# Reading a binder interface on 50S ribosomal protein L6, one mutation at a time

The target is 50S ribosomal protein L6 from Candidatus Comchoanobacteraceae.

Target sequence: MSRLANIPISIPAGVTVKVNGSEIEISNGSAREIWLAHKAVKVELDGDNIKFSMDESDKKDVLSRSMLGTDFRHVKNFIDGMAKPFESVLEIHGLGYRAKLAGNKITLALGKSHDDHVEIPEHLEVTVPNEREIVCRSYSKKKLGDFVASVCALRKPDPYKAKGVRLRGRHYRTKKD

Starting minibinder sequence: DEEEDELLYESFEDLAFMFEELGIDNEEANKYAEEFLEKYPKGDKSMKETLEKLWDAFEKAYAAQ

Every structure and every change in binding described here was computed by a model; none was measured in an experiment.

## Helix 1 along the target's Gly69–Lys76 helix

Take the starting minibinder as the parent sequence and give it L7Y, D14L and M18R in helix 1, with L51I in helix 3. Is this design worse at binding the target? Yes, it is predicted to be far worse. In the parent sequence, the binder's Asp14 hydrogen-bonds to target Thr70 and forms a salt bridge with target Arg73. Met18 packs against target Ile7, Leu68 and Phe72, Leu51 rests on Val62, and Leu7 only grazes Leu63. The model cannot place the new design reliably, so its new contacts are unknown. Leucine at 14 cannot pair with Arg73, and arginine at 18 brings charge to a greasy site, which may explain part of the loss, but four mutations came together and none can be singled out. The parent sequence stays.

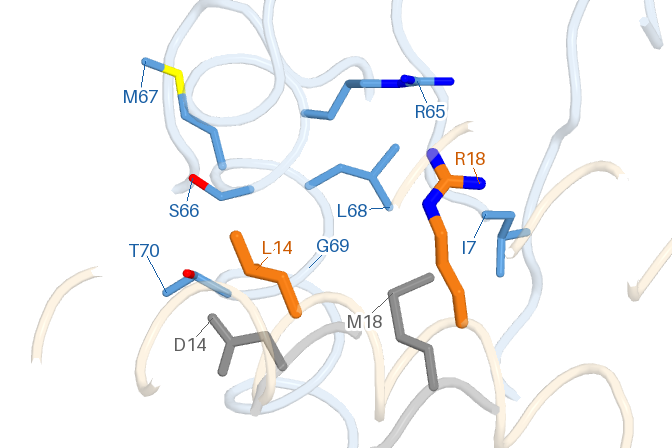
M18R and D14L near target Ile7, Leu68, Gly69 and Thr70, laid onto the earlier pose, with old side chains gray, new ones orange and target residues blue. The close-ups each come from a single predicted structure, whose polar contacts are dashed; the description keeps to bonds found in a majority of the models.

True or false: F17P, a single mutation in the middle of helix 1, makes the parent sequence a weaker binder of the target. True; the model expects it to be much weaker. Phe17 lies across target Phe72, Arg73 and Lys76, giving them a broad aromatic face. With proline there, no dependable pose emerges. Proline is a poor fit inside a helix, so the likely harm is to the helix itself as well as to the lost ring. The parent sequence is unchanged.

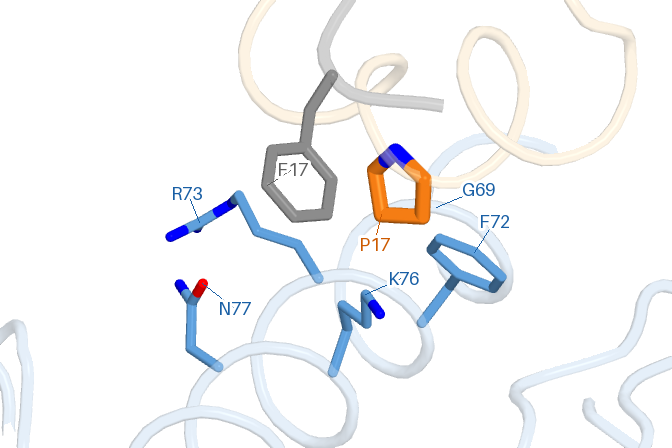
F17P beside target Phe72, Arg73 and Lys76, laid onto the earlier pose.

Now keep the helix but change the chemistry: F17K in helix 1, paired with F58W in helix 3. Does the pair damage binding to the target? It does; predicted binding suffers badly. Phe17 had covered target Phe72, Arg73 and Lys76, while the binder's Phe58 had packed on target Ile7. The model loses confidence in the placement, so neither new side chain can be assigned contacts. A lysine at 17 would put positive charge near Arg73 and Lys76, which plausibly repel it; the share owed to the larger tryptophan at 58 is unknown. The parent sequence carries on.

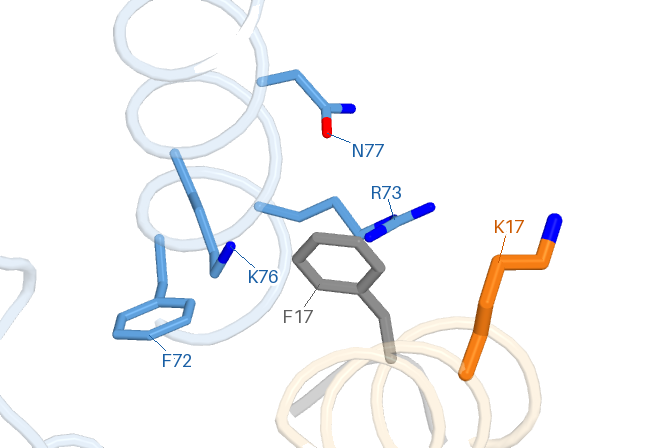
F17K beside target Phe72, Arg73 and Lys76.

## The Ile7 strand, helix 3 and helix 2

Near the end of helix 3, the binder's Tyr62 packs on target Ala5, Ile7 and Pro8, and its side chain hydrogen-bonds to the backbone of target Asn6. Is binding diminished in the Y62H design? Yes, by a large margin, according to the model. Histidine is also aromatic, but it is smaller and more polar than tyrosine, so it probably covers this mostly greasy patch less well. The predicted pose is too uncertain to show what histidine touches instead. The parent sequence keeps Tyr62.

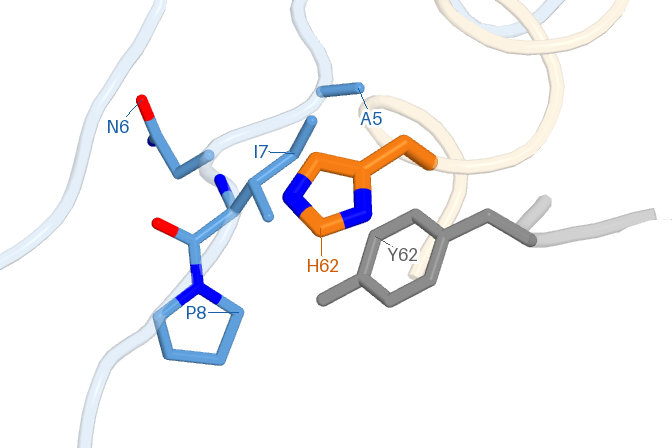
Y62H beside target Ala5, Asn6, Ile7 and Pro8, laid onto the earlier pose.

Does L22A, a lone mutation in helix 1, bring about stronger binding than that of the parent sequence? No; binding is predicted to weaken greatly. Leu22 makes one listed contact, packing on target Ile7. Alanine keeps the nonpolar character but gives up most of the bulk, which may leave Ile7 poorly covered. Again the model settles on no trustworthy placement, and the parent sequence stands.

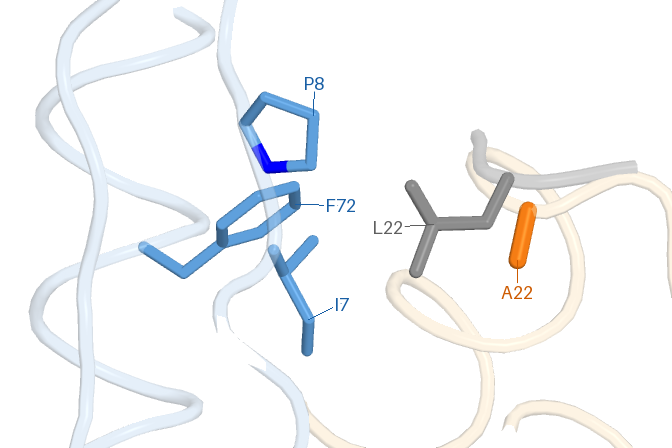
L22A beside target Ile7, Pro8 and Phe72.

The next mutation, K42A, lies in helix 2, where Lys42 has no steady contact with the target. Is this design worse than the parent sequence? No, it is predicted to be better. Alanine has no steady contact with the target either, so the contacts do not explain the gain. Alanine does favor helices, and a steadier binder is one possibility, though nothing here tests it. K42A is carried forward, and the design that holds it is now the parent sequence.

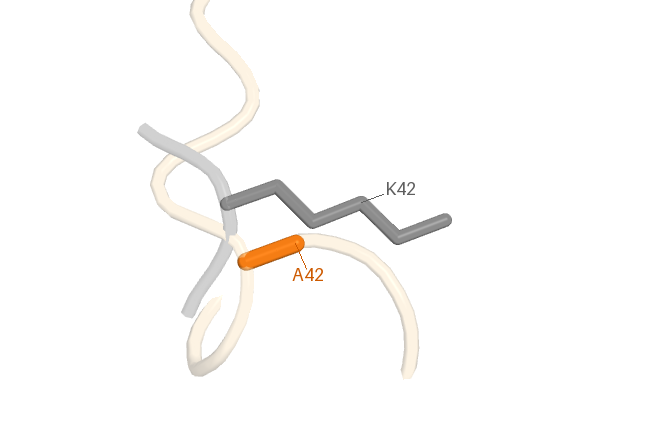
K42A in helix 2, with no target residue close enough to be drawn.

True or false: M18F in helix 1, together with A63V in helix 3, makes a weaker binder of the target. True; it is modelled as far weaker. Met18 packs on target Ile7, Leu68 and Phe72, whereas Ala63 has no steady target contact. Phenylalanine is nonpolar too, so polarity is not the issue; its stiffer ring may fit less easily than methionine's flexible chain. The pose is unreliable and A63V may share the blame, so this remains a guess. The parent sequence does not change.

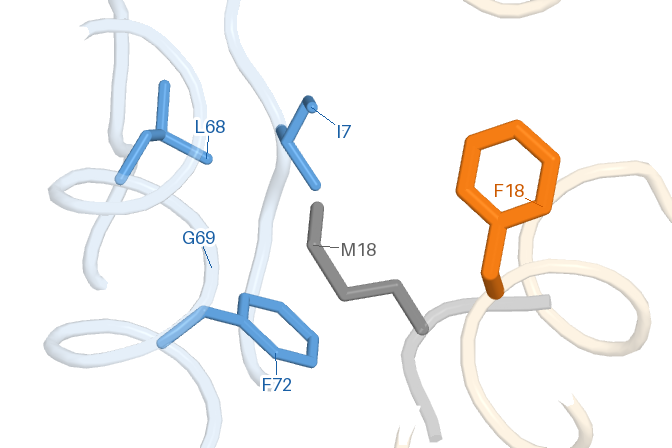
M18F beside target Ile7, Leu68 and Phe72, laid onto the earlier pose.

## Phe17 and its partners

Consider a gentler change at 17, F17Y, made along with Y62M in helix 3. Does this pair damage binding to the target? It does; the prediction is worse, though not drastically so. Tyr17 keeps the packing on target Phe72, Arg73 and Lys76. Met62, by contrast, has only slight contact with target Ala5, Asn6 and Ile7, and the hydrogen bond to the backbone of Asn6 is gone. The binder's Asp14 and Leu22 also lose their packing on Thr70 and Ile7. The weaker hold at 62 is the more visible suspect, but the trial does not separate the two mutations. The parent sequence remains.

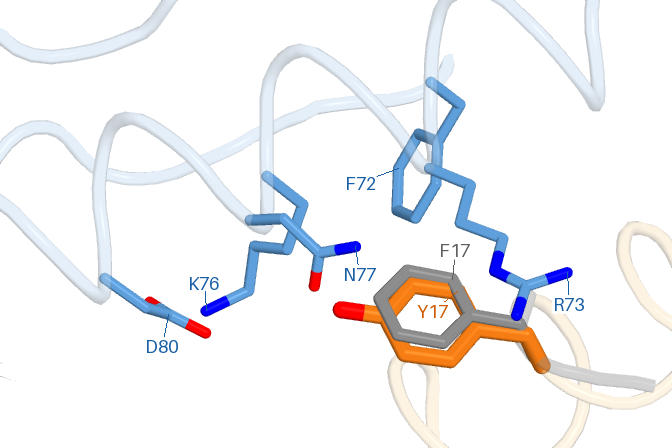
F17Y beside target Phe72, Arg73 and Lys76.

Keep F17Y, leave Tyr62 alone, and add L22I in helix 1. Is binding diminished in this design? Yes, diminished, in the model's estimate. Tyr17 again holds target Phe72, Arg73 and Lys76, and Ile22 still packs on Ile7 while adding Phe72. Elsewhere, the binder's Asp14 loses its packing on Thr70 and Trp55 its packing on Val62. Those losses may outweigh the contact gained, but the contacts do not say which mutation causes them. The parent sequence keeps Phe17 and Leu22.

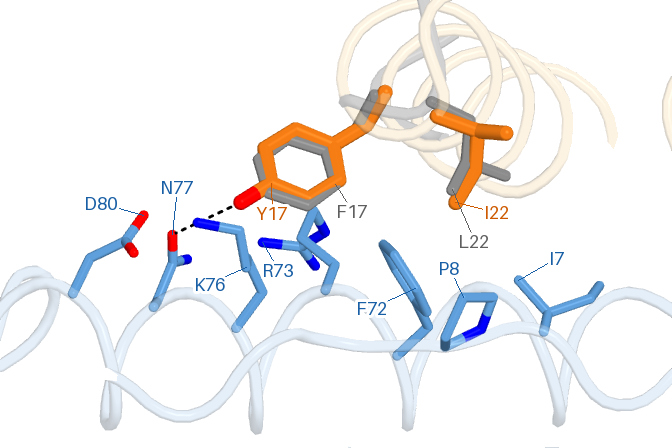
F17Y and L22I beside target Ile7, Phe72, Arg73 and Lys76.

What if position 17 becomes aliphatic while two acids in helix 3 become greasy: F17L, E52I and E59V? Does this bring about stronger binding than that of the parent sequence? No, binding is predicted to weaken severely. Phe17 had its usual three partners, Glu52 packed on target Val62, and Glu59 packed on Leu4 while making salt bridges with target Lys59 and Arg65. Valine carries no charge to pair with those two bases, a plausible part of the loss. With no reliable pose and three mutations at once, the blame stays shared. The parent sequence holds.

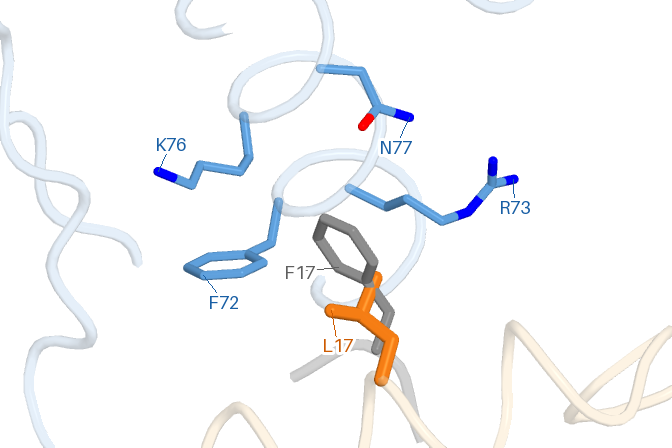
F17L beside target Phe72, Arg73 and Lys76, laid onto the earlier pose.

Next come D14N and M18W in helix 1, with E52W and F58G in helix 3. Is this design worse at binding the target than the parent sequence? Yes, far worse, the model predicts. Asp14 had its hydrogen bonds to Thr70 and salt bridge with Arg73, Met18 its greasy pocket, Glu52 its packing on Val62, and Phe58 its packing on Ile7. Asparagine is close to aspartate in size but lacks the charge for Arg73, and glycine has no side chain to cover Ile7. Either could matter; the model's uncertain placement settles nothing. The parent sequence is kept.

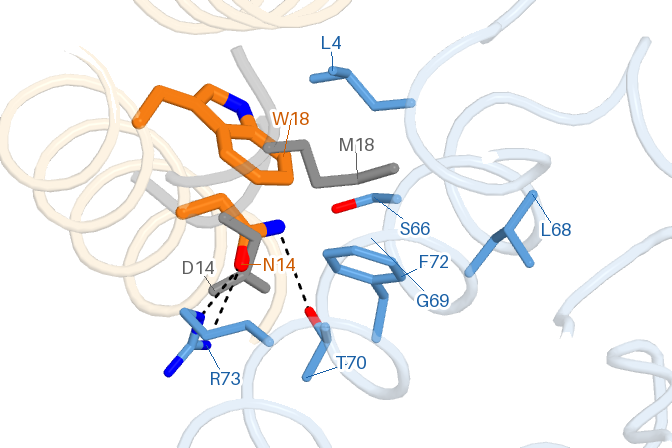
D14N and M18W near target Leu68, Gly69, Thr70, Phe72 and Arg73.

True or false: D14E and F17Q in helix 1, with F58L and E59F in helix 3, make a weaker binder. True, and by a wide margin in the computed ranking. Glutamate at 14 keeps the negative charge but is longer than aspartate, glutamine at 17 swaps an aromatic ring for a polar chain, and leucine at 58 is still greasy. Phenylalanine at 59 cannot make the salt bridges with target Lys59 and Arg65, perhaps a substantial cost. No confident contacts are available to rank the four. The parent sequence stays as it was.

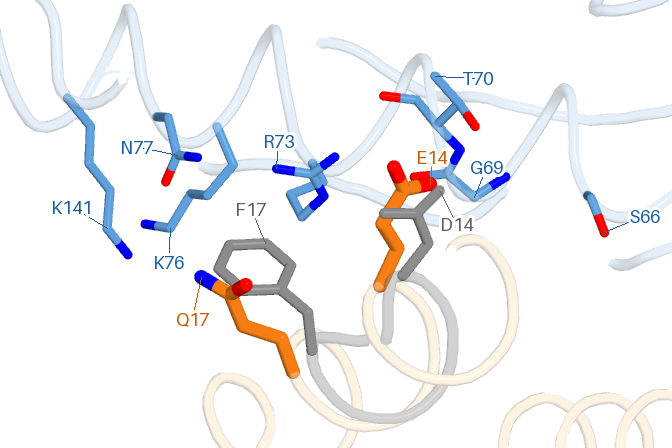
D14E and F17Q near target Thr70, Arg73 and Lys76, laid onto the earlier pose.

## The two ends: Leu63 and the Ala5–Pro8 strand

E4Y sits near the start of helix 1, where Glu4 has no steady target contact; Y62F sits near the end of helix 3. Does the pair damage binding to the target? It doesn't; predicted binding improves. Tyr4 now packs on target Leu63, and the binder's Leu7 joins it there. Phe62 gives up the hydrogen bond to the Asn6 backbone but keeps Ala5, Ile7 and Pro8 and adds packing on Asn6. Asp14 loses its packing on Thr70. The extra nonpolar and aromatic cover probably makes up for the lost hydrogen bond, though the two mutations are not separated. Both are carried forward into the new parent sequence.

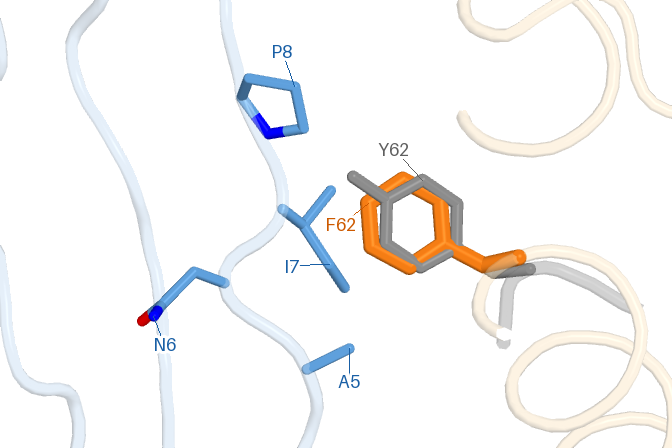
Y62F beside target Ala5, Asn6, Ile7 and Pro8.

Now two acids change: E21A in helix 1 and E59D in helix 3. Is binding diminished? Yes, heavily, by the model's reckoning. Glu21 packs on target Phe72 and Lys76 and forms a salt bridge with Lys76, though it also sits near the like-charged Asp80. Glu59 pairs with target Lys59 and Arg65. Alanine cannot pair with Lys76, and aspartate, though still acidic, is shorter and may not reach its partners as well. The new pose is not dependable, and the costs cannot be divided. The parent sequence retains both glutamates.

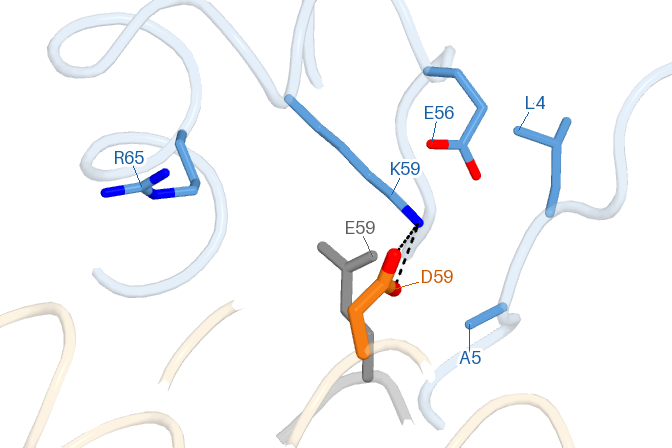
E59D beside target Leu4, Lys59 and Arg65.

## Helix 3 around Val62 and Arg65

Does the combination of L7E and A16L in helix 1 with W55M in helix 3 bring about stronger binding than that of the parent sequence? Yes, stronger binding is predicted. Glu7 still packs on target Leu63, and position 16 has no steady target contact before or after. Met55 keeps Trp55's packing on Val62 and Arg65 and adds Ser66. Asp14 regains its packing on Thr70, and Glu21 is no longer close to Asp80. Methionine's flexible, nonpolar chain may suit this mixed surface, but any of the three mutations could contribute. All three join the parent sequence.

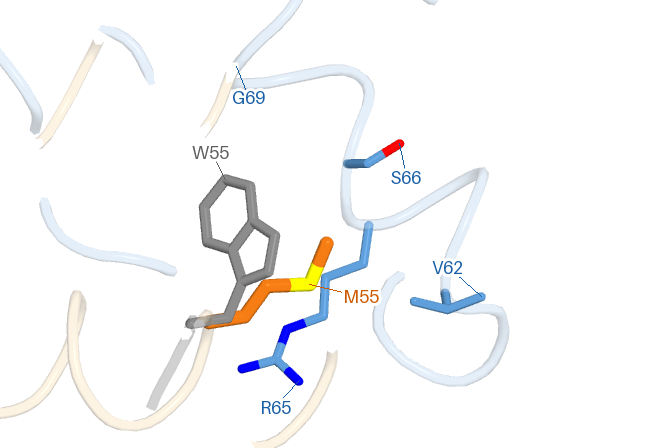
W55M beside target Val62, Arg65 and Ser66.

Finally, consider S11G in helix 1, G23D in the loop that follows, K31A in helix 2 and K48E in helix 3. Is this design worse than the parent sequence? No, it is predicted to be better. Ser11 had a hydrogen bond to target Ser66, and Gly11 hardly meets that residue. Positions 23 and 31 have no steady target contact before or after. Glu48 keeps Lys48's packing on Val62, and nearby Glu52 gains a salt bridge with Arg65. Replacing a positive side chain with a negative one near Arg65 may help, but the trial does not isolate it. All four mutations are carried forward.

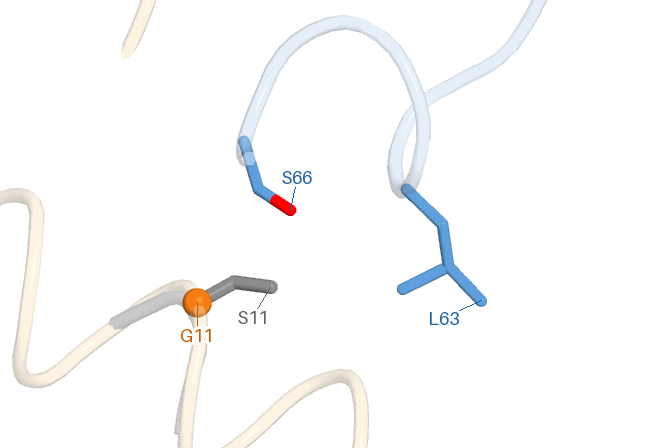
S11G beside target Leu63 and Ser66.

## The assembled interface

This last design is the overall best, and it is predicted to bind far better than the starting one.

Final design sequence: DEEYDEELYEGFEDLLFMFEELDIDNEEANAYAEEFLEKYPAGDKSMEETLEKLMDAFEKAFAAQ

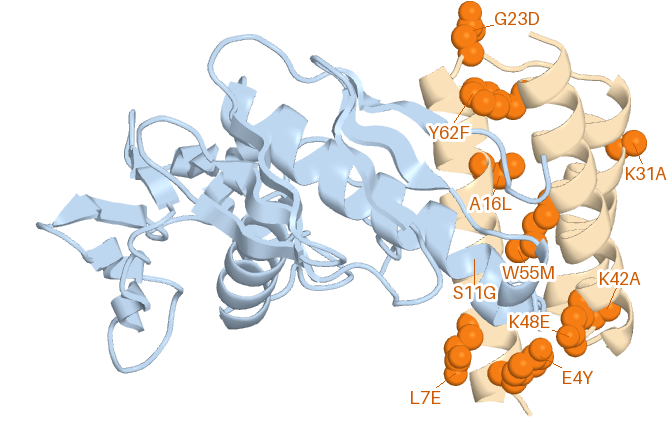
The whole final complex, with the target pale blue, the binder pale orange and the side chains that differ from the start shown as orange spheres.

## What this target wants from a binder

The predictions favor a greasy, aromatic hold at both ends of the site. Position 17 faces target Phe72, Arg73 and Lys76 and seems to want phenylalanine: proline alone was ranked far worse, and lysine, leucine, glutamine and tyrosine all lost in combinations. Position 62 needs broad nonpolar cover over Ala5 to Pro8; phenylalanine serves in the best design, while histidine alone failed.

Acids belong opposite the target's bases. Asp14 meets Arg73, Glu21 meets Lys76, Glu52 and Asp56 meet Arg65, and Glu59 meets Lys59 and Arg65. Every replacement tried at 14, 21, 52 or 59 lost, always in company, so keeping these acids is a sensible default rather than a proven rule.

Between them, Met18 and Phe58 supply nonpolar packing, and their replacements also lost only in combinations. Leu22 is best left alone: alanine there was costly by itself, even though the final interface lists no contact for it. Tyrosine at 4 and methionine at 55 are favored as parts of winning sets. Avoid proline within helix 1, added positive charge near Arg73 and Lys76, and trimming the side chains that cover Ile7. Away from the contacts there is room to change, as K42A suggests.